# A nanobody against a PqqD family protein

Let's begin with a methionine. It sits on a strand of our target, a PqqD family protein from an Oscillospiraceae bacterium, where its flexible, greasy side chain meets both the framework and the CDR3 loop of our starting nanobody.

Here is the target: MPPWWPFRECKRRIDMIRSDEFIKRKIGTQFVIVAVGTASKKFSGMISVNSTGSFIWDQLEKNITMDELVAALTDYYDIDAETARRDAEGFVDTLKGVGAIAE

And here is the starting binder: DVQLVESGGGSVQAGGSLRLSCAASGRTSSISAMAWFRQAPGKEREFVVAIDLSDGSTSYADSVKGRFTISVDNAKDTVYLQMNSLKPEDTAVYYCAAIRYSGSRLWSVNYWGLGTQVTVSS

Here is the predicted structure of the unmutated complex.
């Protein structure tokens, strides 16, 4: 882009945050994420998670980018960044599909 | 792969009792917990009770403690909800859910059926 161009590429932070219409509840040895409120009319189910899935859900309490989420995973777990990104993207896509990520 | 059949709903007067059943069939070996939720008209779906099938531990919502009891029949993969001292505020559609063990997977999606109606009249 030429230095005299009046518009630079618009840099947007693509933030993700979990919907407050979903809650995490411990059931036995694992956690479930359950739709409440109007979300329960759109999604007739719940998502059970392992400890890593529970960790990702906790990170989504506040605005976070995918890069930041991957960094949190690699800092906390002994996994490589590509594995962390694949796993996080898959889970976030599922959460979006059920309406658990705020738009 | 898991089918849930709920039964036992009906109408009862306040102070009465009902017993709900939820039979799981299909690929039931992966089920690690069973739960009941309920939804009253115009209200949010709420947790009622769950049982961990591996150790029998239970978790009850405060509003039903001492009145409701969950139990399981391991031979038939059936879970029961005994509801005693019923109150009009217990009126709701009751939903059974089977919760699959996610294991090394980050997540599993679980579904519930249409539910069974419980009506408690004063």
């Amino acid at each position: 882009m030429p230095p005299w161009w009046p518009f630079r590429e618009c840099k947007r932070r693509i933030d993700m945050i979990r919907s407050d219409e979903f809650i995490k509840r411990k059931i036995g040895t694992q956690f479930v994420i359950v739709a409440v409120g109007t979300a329960s009319k759109k999604f007739s189910g719940m998502i059970s998670v392992n400890s890593t899935g529970s960790f990702i859900w906790d990170q989504l309490e506040k605005n976070i980018t995918m890069d930041e989420l991957v960094a949190a995973l690699t800092d906390y777990y002994d996994i490589d960044a590509e594995t962390a990104r694949r796993d996080a993207e898959g889970f976030v896509d599922t959460l979006k599909g059920v309406g658990a990520i705020a738009e | 792969d898991v089918q849930l059949v709920e039964s036992g709903g009906g109408s009862v007067q306040a102070g009465g009792s009902l017993r709900l059943s939820c039979a799981a069939s299909g690929r039931t070996s992966s089920i690690s917990a069973m739960a009941w939720f309920r939804q009253a008209p115009g209200k949010e779906r709420e947790f009622v009770v769950a049982i961990d099938l591996s150790d029998g531990s239970t978790s009850y919502a405060d509003s039903v403690k001492g009145r409701f009891t969950i139990s399981v029949d391991n031979a038939k993969d059936t879970v029961y909800l005994q509801m005693n001292s019923l109150k009009p505020e217990d009126t709701a559609v009751y939903y059974c859910a089977a919760i699959r063990y996610s294991g090394s997977r980050l997540w599993s999606v679980n579904y519930w059926g249409l539910g069974t109606q419980v009506t408690v009249s004063s």

That methionine is the target's Met46. The binder's CDR3 runs alongside it, making backbone hydrogen bonds to target Met46, Ser48 and Asn50 and reaching the helices beyond. Numbering is sequential along each chain, without an antibody scheme.

The structures are models, and every verdict on whether binding rises, falls or holds comes from computation rather than measurement. Each round makes replacements in the binder, starting from the running best, and is compared with it.

## 1. Tyr101Met

We start in CDR3 with Tyr101Met, which scores above the starting design and becomes the running best. Both side chains only graze the target's Gln30. Nearby, binder Ser108 gains a backbone hydrogen bond to target Ser48, while binder Arg100 and Ser102 lose theirs to Gln30. Perhaps the flexible methionine lets the loop settle differently.

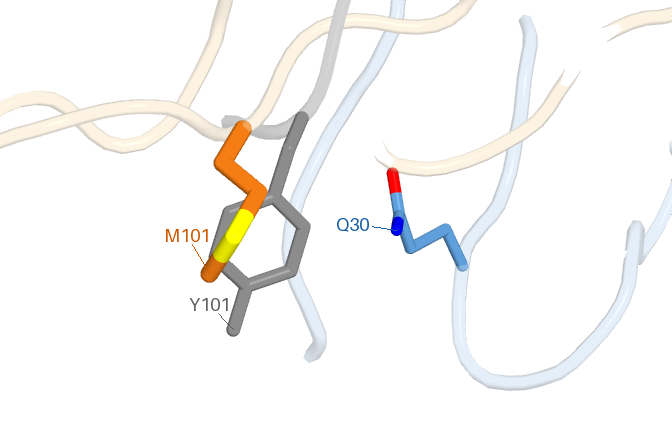
Tyr101Met beside target Gln30, with the old side chain gray, the new one orange and target residues blue. Dashes in these pictures mark polar contacts in a single prediction; only those that persist from model to model count as bonds in the text.

## 2. Leu106Phe

Further along CDR3, Leu106Phe is predicted to stabilize the complex, and we keep it. Leucine rests against the target's helical Thr52 and Asp87. Phenylalanine preserves those contacts and the backbone bond to Asn50, and adds Gly53, Ile56 and Phe91. The broad ring probably fills the space between the helices more fully.

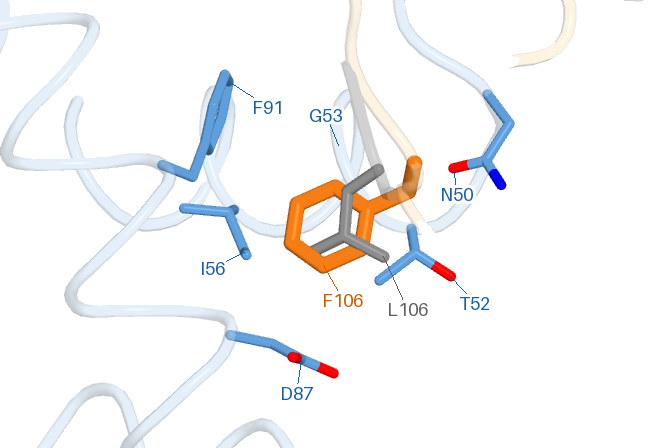
Leu106Phe with target Asn50, Thr52, Gly53, Ile56, Asp87 and Phe91.

## 3. Ser32Glu, Asp52Glu and Ser108Gly

Now Ser32Glu, Asp52Glu and Ser108Gly, one in each CDR, together score far below the running best. Previously, binder Ser32 hydrogen-bonds to target Gln30, binder Asp52 brushes target Thr29, and binder Ser108 pairs with target Ser48. The variant has no reliable placement, and we cannot single out a cause.

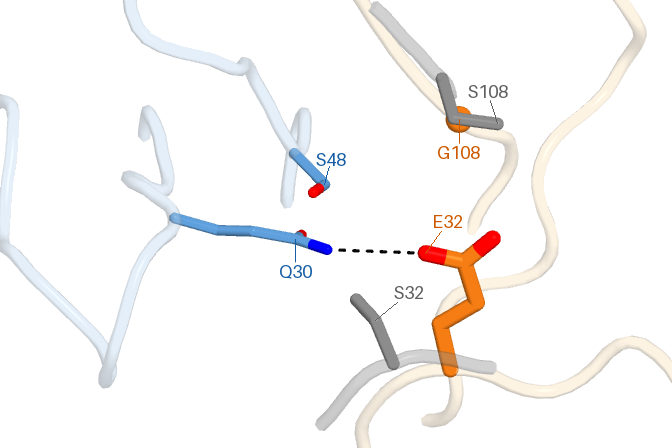
Ser108Gly and Ser32Glu with target Gln30 and Ser48.

## 4. Phe106Val

With Phe106Val, the modelled interaction gets much weaker. Valine still reaches the target's Asn50, Thr52 and Asp87, but gives up Gly53, Ile56 and Phe91. It seems to surrender the ring's packing while offering no polar group in return.

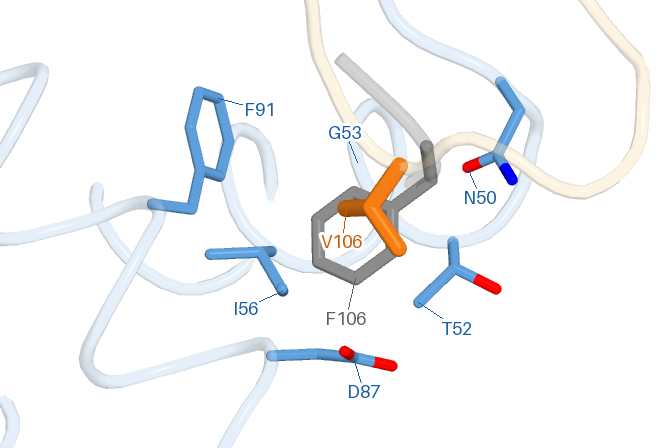
Phe106Val with target Thr52, Gly53, Ile56, Asp87 and Phe91.

## 5. Ala97Val

At the base of CDR3, Ala97Val is expected to reduce affinity sharply. Alanine hardly reaches the target's Met46, whereas valine packs against it. That sounds attractive, so the contacts leave this result unexplained.

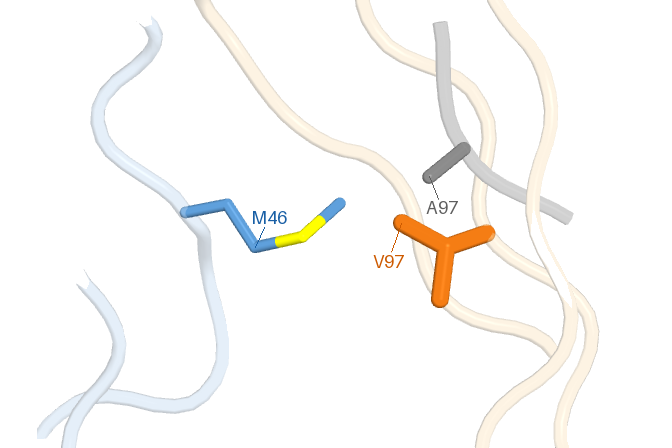
Ala97Val beside target Met46.

## 6. Met101Tyr

Met101Tyr restores the original residue, now alongside the binder's Phe106, and scores far below the running best. Methionine has only a glancing contact with target Gln30, yet with tyrosine the binding geometry becomes uncertain. The direction agrees with round 1, though so faint a contact hardly explains the size.

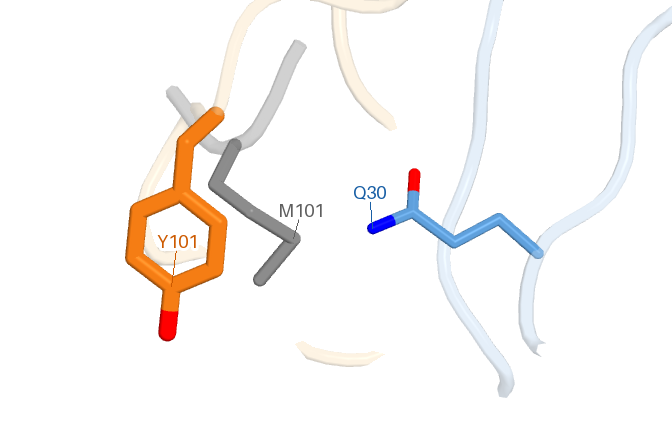
Met101Tyr near target Gln30, with the variant laid onto the earlier design's pose.

## 7. Ala35Met, Ala98Val and Ile99Asn

Ala35Met in CDR1, with Ala98Val and Ile99Asn in CDR3, is predicted to destabilize the complex severely. The alanines have little or no target contact, but binder Ile99 lies against target Ile27 and Val32. No dependable pose emerges afterwards. A polar amide may suit that greasy patch poorly, although either enlarged alanine could also be responsible.

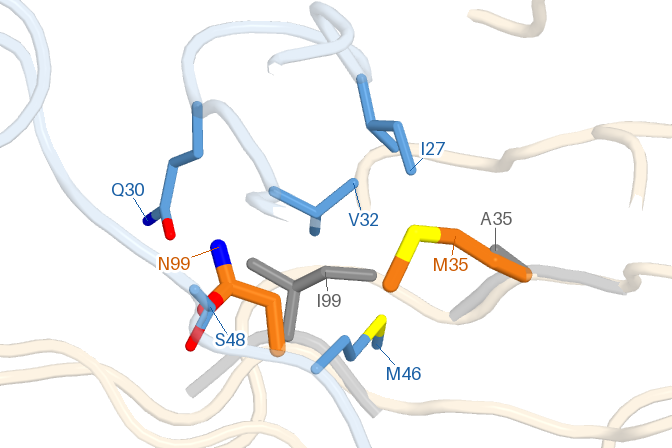
Ile99Asn and Ala35Met with target Ile27, Val32 and Met46, the variant laid onto the earlier design's pose.

## 8. Asn110Leu

Late in CDR3, Asn110Leu makes the modelled interaction far weaker. Asparagine pairs its backbone with target Met46 and hydrogen-bonds to target Ser48. Leucine is similar in size, but its side chain cannot hydrogen-bond, which may be why the model finds no convincing fit.

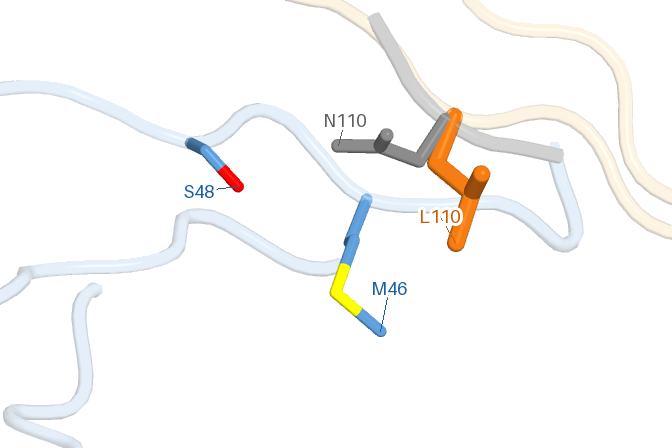
Asn110Leu with target Met46 and Ser48.

## 9. Ala33Val, Ala97Val and Ser108Glu

Ala33Val in CDR1, with Ala97Val and Ser108Glu in CDR3, is expected to enhance affinity, and all three carry forward. Binder Val33 newly reaches target Gln30, and binder Val97 packs against target Met46. Glu108 keeps the backbone pairing with target Ser48 but drops an additional bond to it.

Remember that Ala97Val alone scores far lower. Its effect apparently depends on context, and no single replacement can take the credit here.

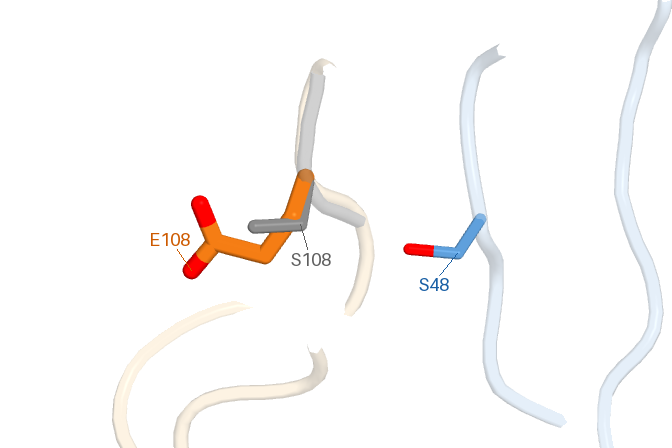
Ser108Glu beside target Ser48.

## 10. Trp107Met

Trp107Met, in CDR3, scores far below our new running best. Tryptophan nestles among the target's Ile47, Gly90, Phe91 and Thr94, and hydrogen-bonds to Thr94. Methionine offers neither a broad ring nor a hydrogen-bond donor, and the binder can no longer be placed with confidence.

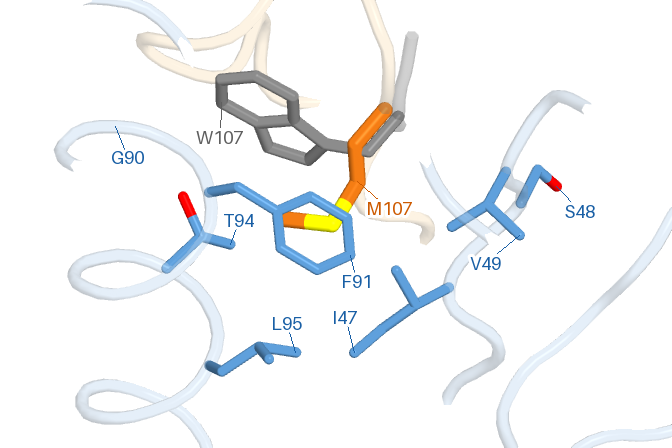
Trp107Met with target Ile47, Gly90, Phe91 and Thr94.

## 11. Trp107Ile

For Trp107Ile, the prediction is a greatly destabilized complex. A compact, branched side chain replaces the ring spanning target Ile47 and Thr94, and no trustworthy pose results. Hydrophobicity alone appears insufficient for this pocket.

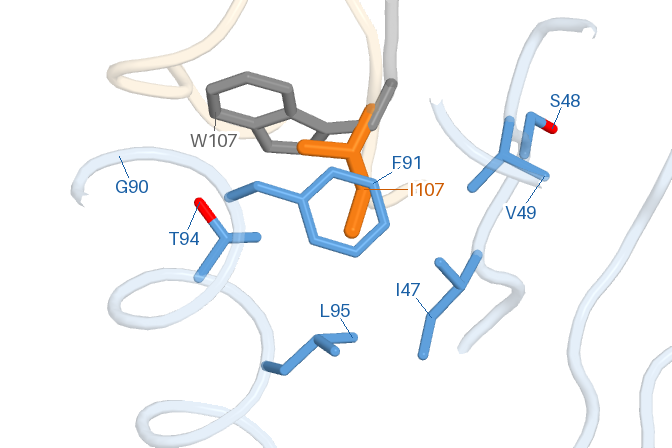
Trp107Ile with target Ile47, Gly90, Phe91 and Thr94.

## 12. Ile99Lys

Ile99Lys is expected to reduce affinity greatly. This CDR3 isoleucine now sits against the target's Ile27, Gln30, Val32 and Met46, while the lysine variant has no settled pose. Burying a charge on that largely nonpolar surface is probably costly.

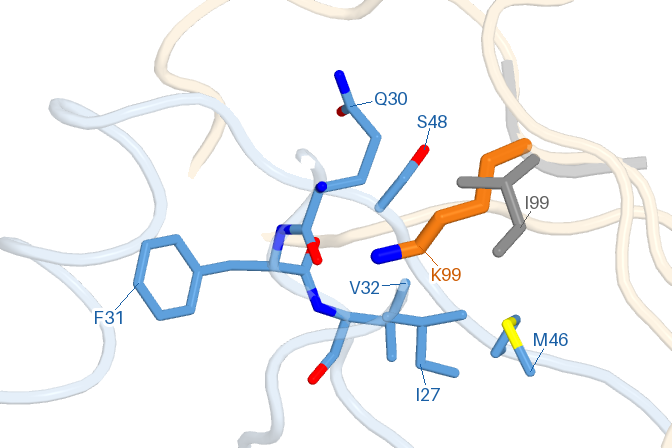
Ile99Lys with target Ile27, Gln30, Val32 and Met46, the variant laid onto the earlier design's pose.

## 13. Trp107Val

The modelled interaction gets far weaker with Trp107Val. Valine touches target Val49, Phe91 and Thr94, but loses Ile47, Gly90 and the hydrogen bond. The binder shifts: its Ser104 moves against the target helix, and its framework Phe37 leaves target Ile27 and Met46. The large ring may help position the whole nanobody.

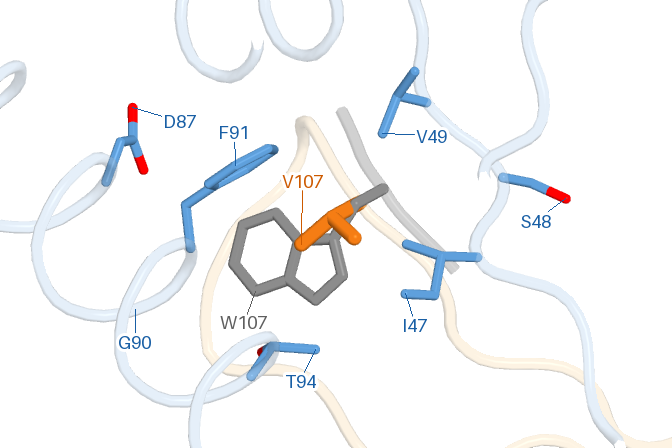
Trp107Val with target Ile47, Val49, Gly90, Phe91 and Thr94.

## 14. Trp107Ser

Trp107Ser scores well below the running best. Of tryptophan's partners on the target, serine retains only Phe91. Its hydroxyl does not recover the bond to Thr94, and it presumably leaves most of the pocket empty.

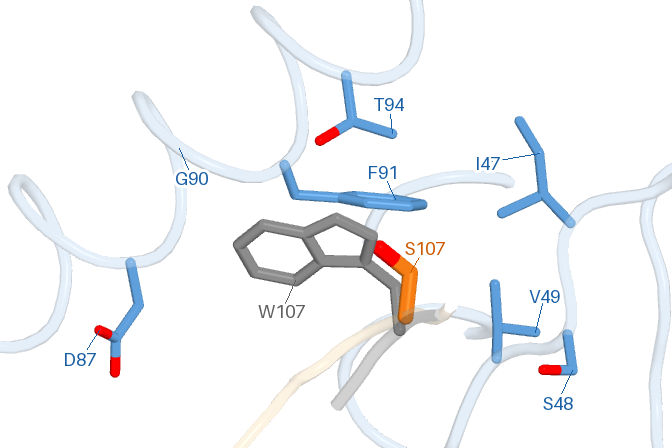
Trp107Ser with target Ile47, Gly90, Phe91 and Thr94.

## 15. Glu108Gly

Glu108Gly is predicted to destabilize the complex substantially. Glycine keeps the backbone pairing with target Ser48 and even adds a bond, but binder Trp107 loses target Ile47, and binder Ile99 loses target Gln30. Despite new contacts elsewhere, glycine's flexibility may loosen CDR3.

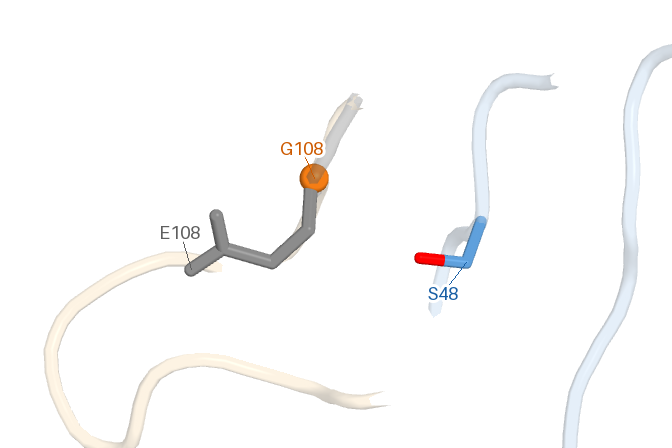
Glu108Gly beside target Ser48.

## 16. Trp107His

With Trp107His, we expect much reduced affinity. Histidine still meets the target's Ile47 and Thr94, but loses Gly90, Phe91 and the hydrogen bond. A small aromatic ring seems unable to cover tryptophan's ground.

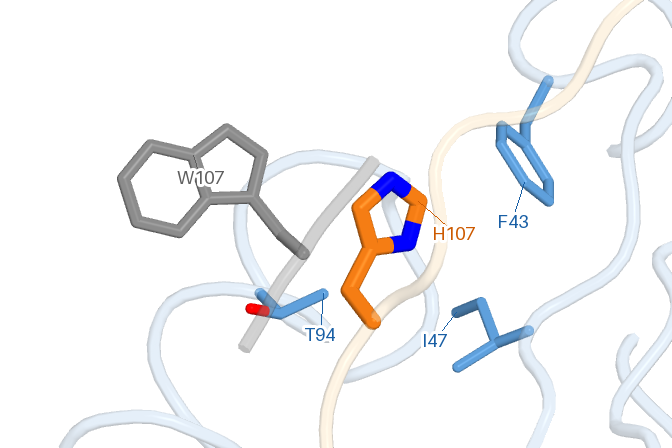
Trp107His with target Phe43, Ile47 and Thr94, the old binder laid onto the new pose.

## 17. Phe106Thr

Phe106Thr scores about level with the running best, so phenylalanine stays. Threonine loses target Gly53, Ile56 and Phe91, as valine does, but hydrogen-bonds to target Asp87. That polar link may offset the lost packing, although valine is tested in an earlier background.

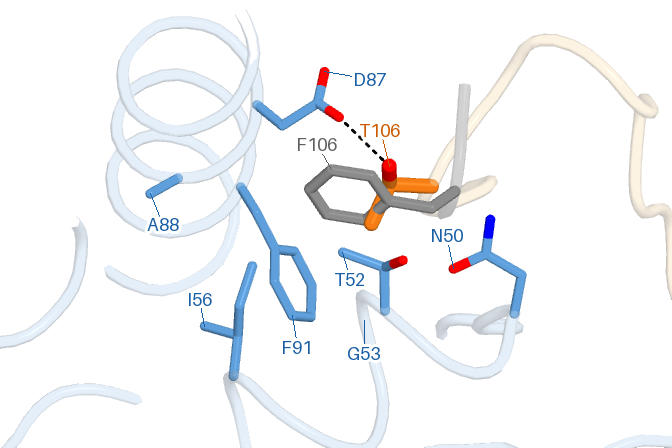
Phe106Thr with target Asn50, Thr52, Ile56, Asp87 and Phe91.

## 18. Phe106His

The modelled interaction gets stronger with Phe106His, which becomes the running best. Histidine gives up target Gly53, Ile56 and Phe91, but packs against Asn50, Thr52 and Asp87 and adds hydrogen bonds to Asn50 and Asp87. A ring that is also polar appears to combine the advantages of phenylalanine and threonine.

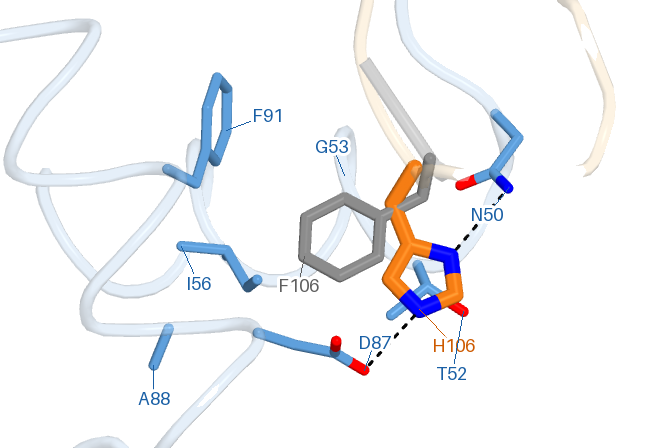
Phe106His with target Asn50, Thr52, Ile56, Asp87 and Phe91.

## 19. Val33Arg

In CDR1, Val33Arg is expected to reduce affinity steeply. Valine here skims the target's Ile27, Thr29 and Gln30, whereas arginine finds no lasting partner. The pose moves, breaking binder Ser32's bond to Gln30 and framework contacts with target Ile27 and Met46. A long, charged side chain may not fit this edge.

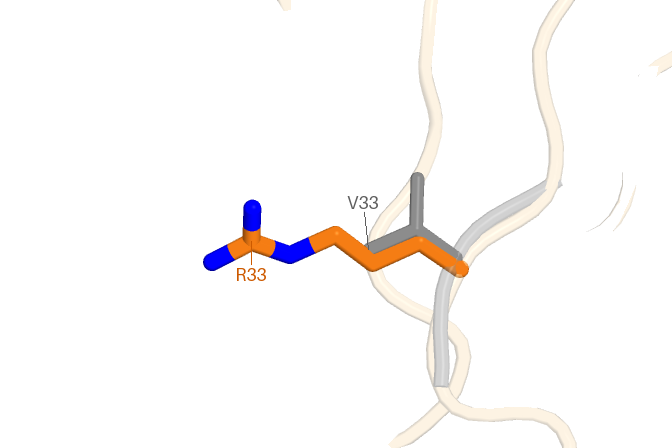
Val33Arg, with the old binder laid onto the new pose and no target residue close enough to draw.

## What this target wants

The overall best comes from round 18 and carries Ala33Val, Ala97Val, Tyr101Met, Leu106His and Ser108Glu. It scores far above the start, with a confidently predicted interface.

Its sequence is: DVQLVESGGGSVQAGGSLRLSCAASGRTSSISVMAWFRQAPGKEREFVVAIDLSDGSTSYADSVKGRFTISVDNAKDTVYLQMNSLKPEDTAVYYCVAIRMSGSRHWEVNYWGLGTQVTVSS

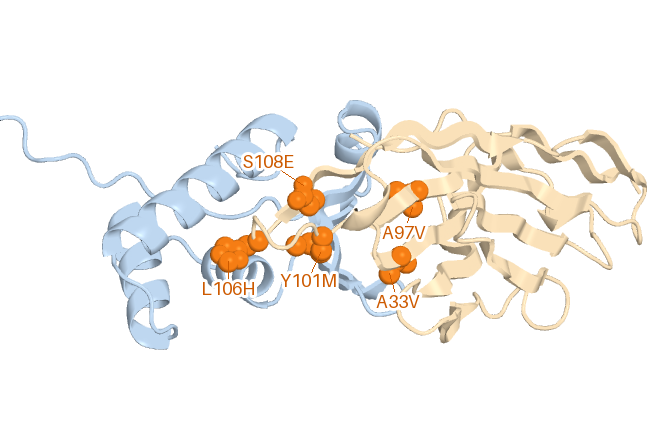
The final complex, with the target pale blue, the binder pale orange and side chains that differ from the start as orange spheres.

The predictions favor a CDR3 whose backbone pairs with target Met46, Ser48 and Asn50. They want tryptophan at binder position 107, between target Ile47 and the helix bearing Phe91 and Thr94; every smaller residue tried scores far lower. At binder 106, they favor a ring or a hydrogen-bonding partner for target Asp87, ideally both, as in histidine.

They also favor hydrophobic Ile99 against target Ile27, Val32 and Met46, polar Asn110 beside target Ser48, and methionine over tyrosine at binder 101. Binder Val33, Val97 and Glu108 are supported as a group. Framework Phe37, Phe47 and Trp112 complete the modelled packing, though no round tests them.

What the predictions tell us to avoid in the binder is lysine at 99, arginine at 33, valine at 106, glycine at 108, leucine at 110, and shrinking the tryptophan at 107.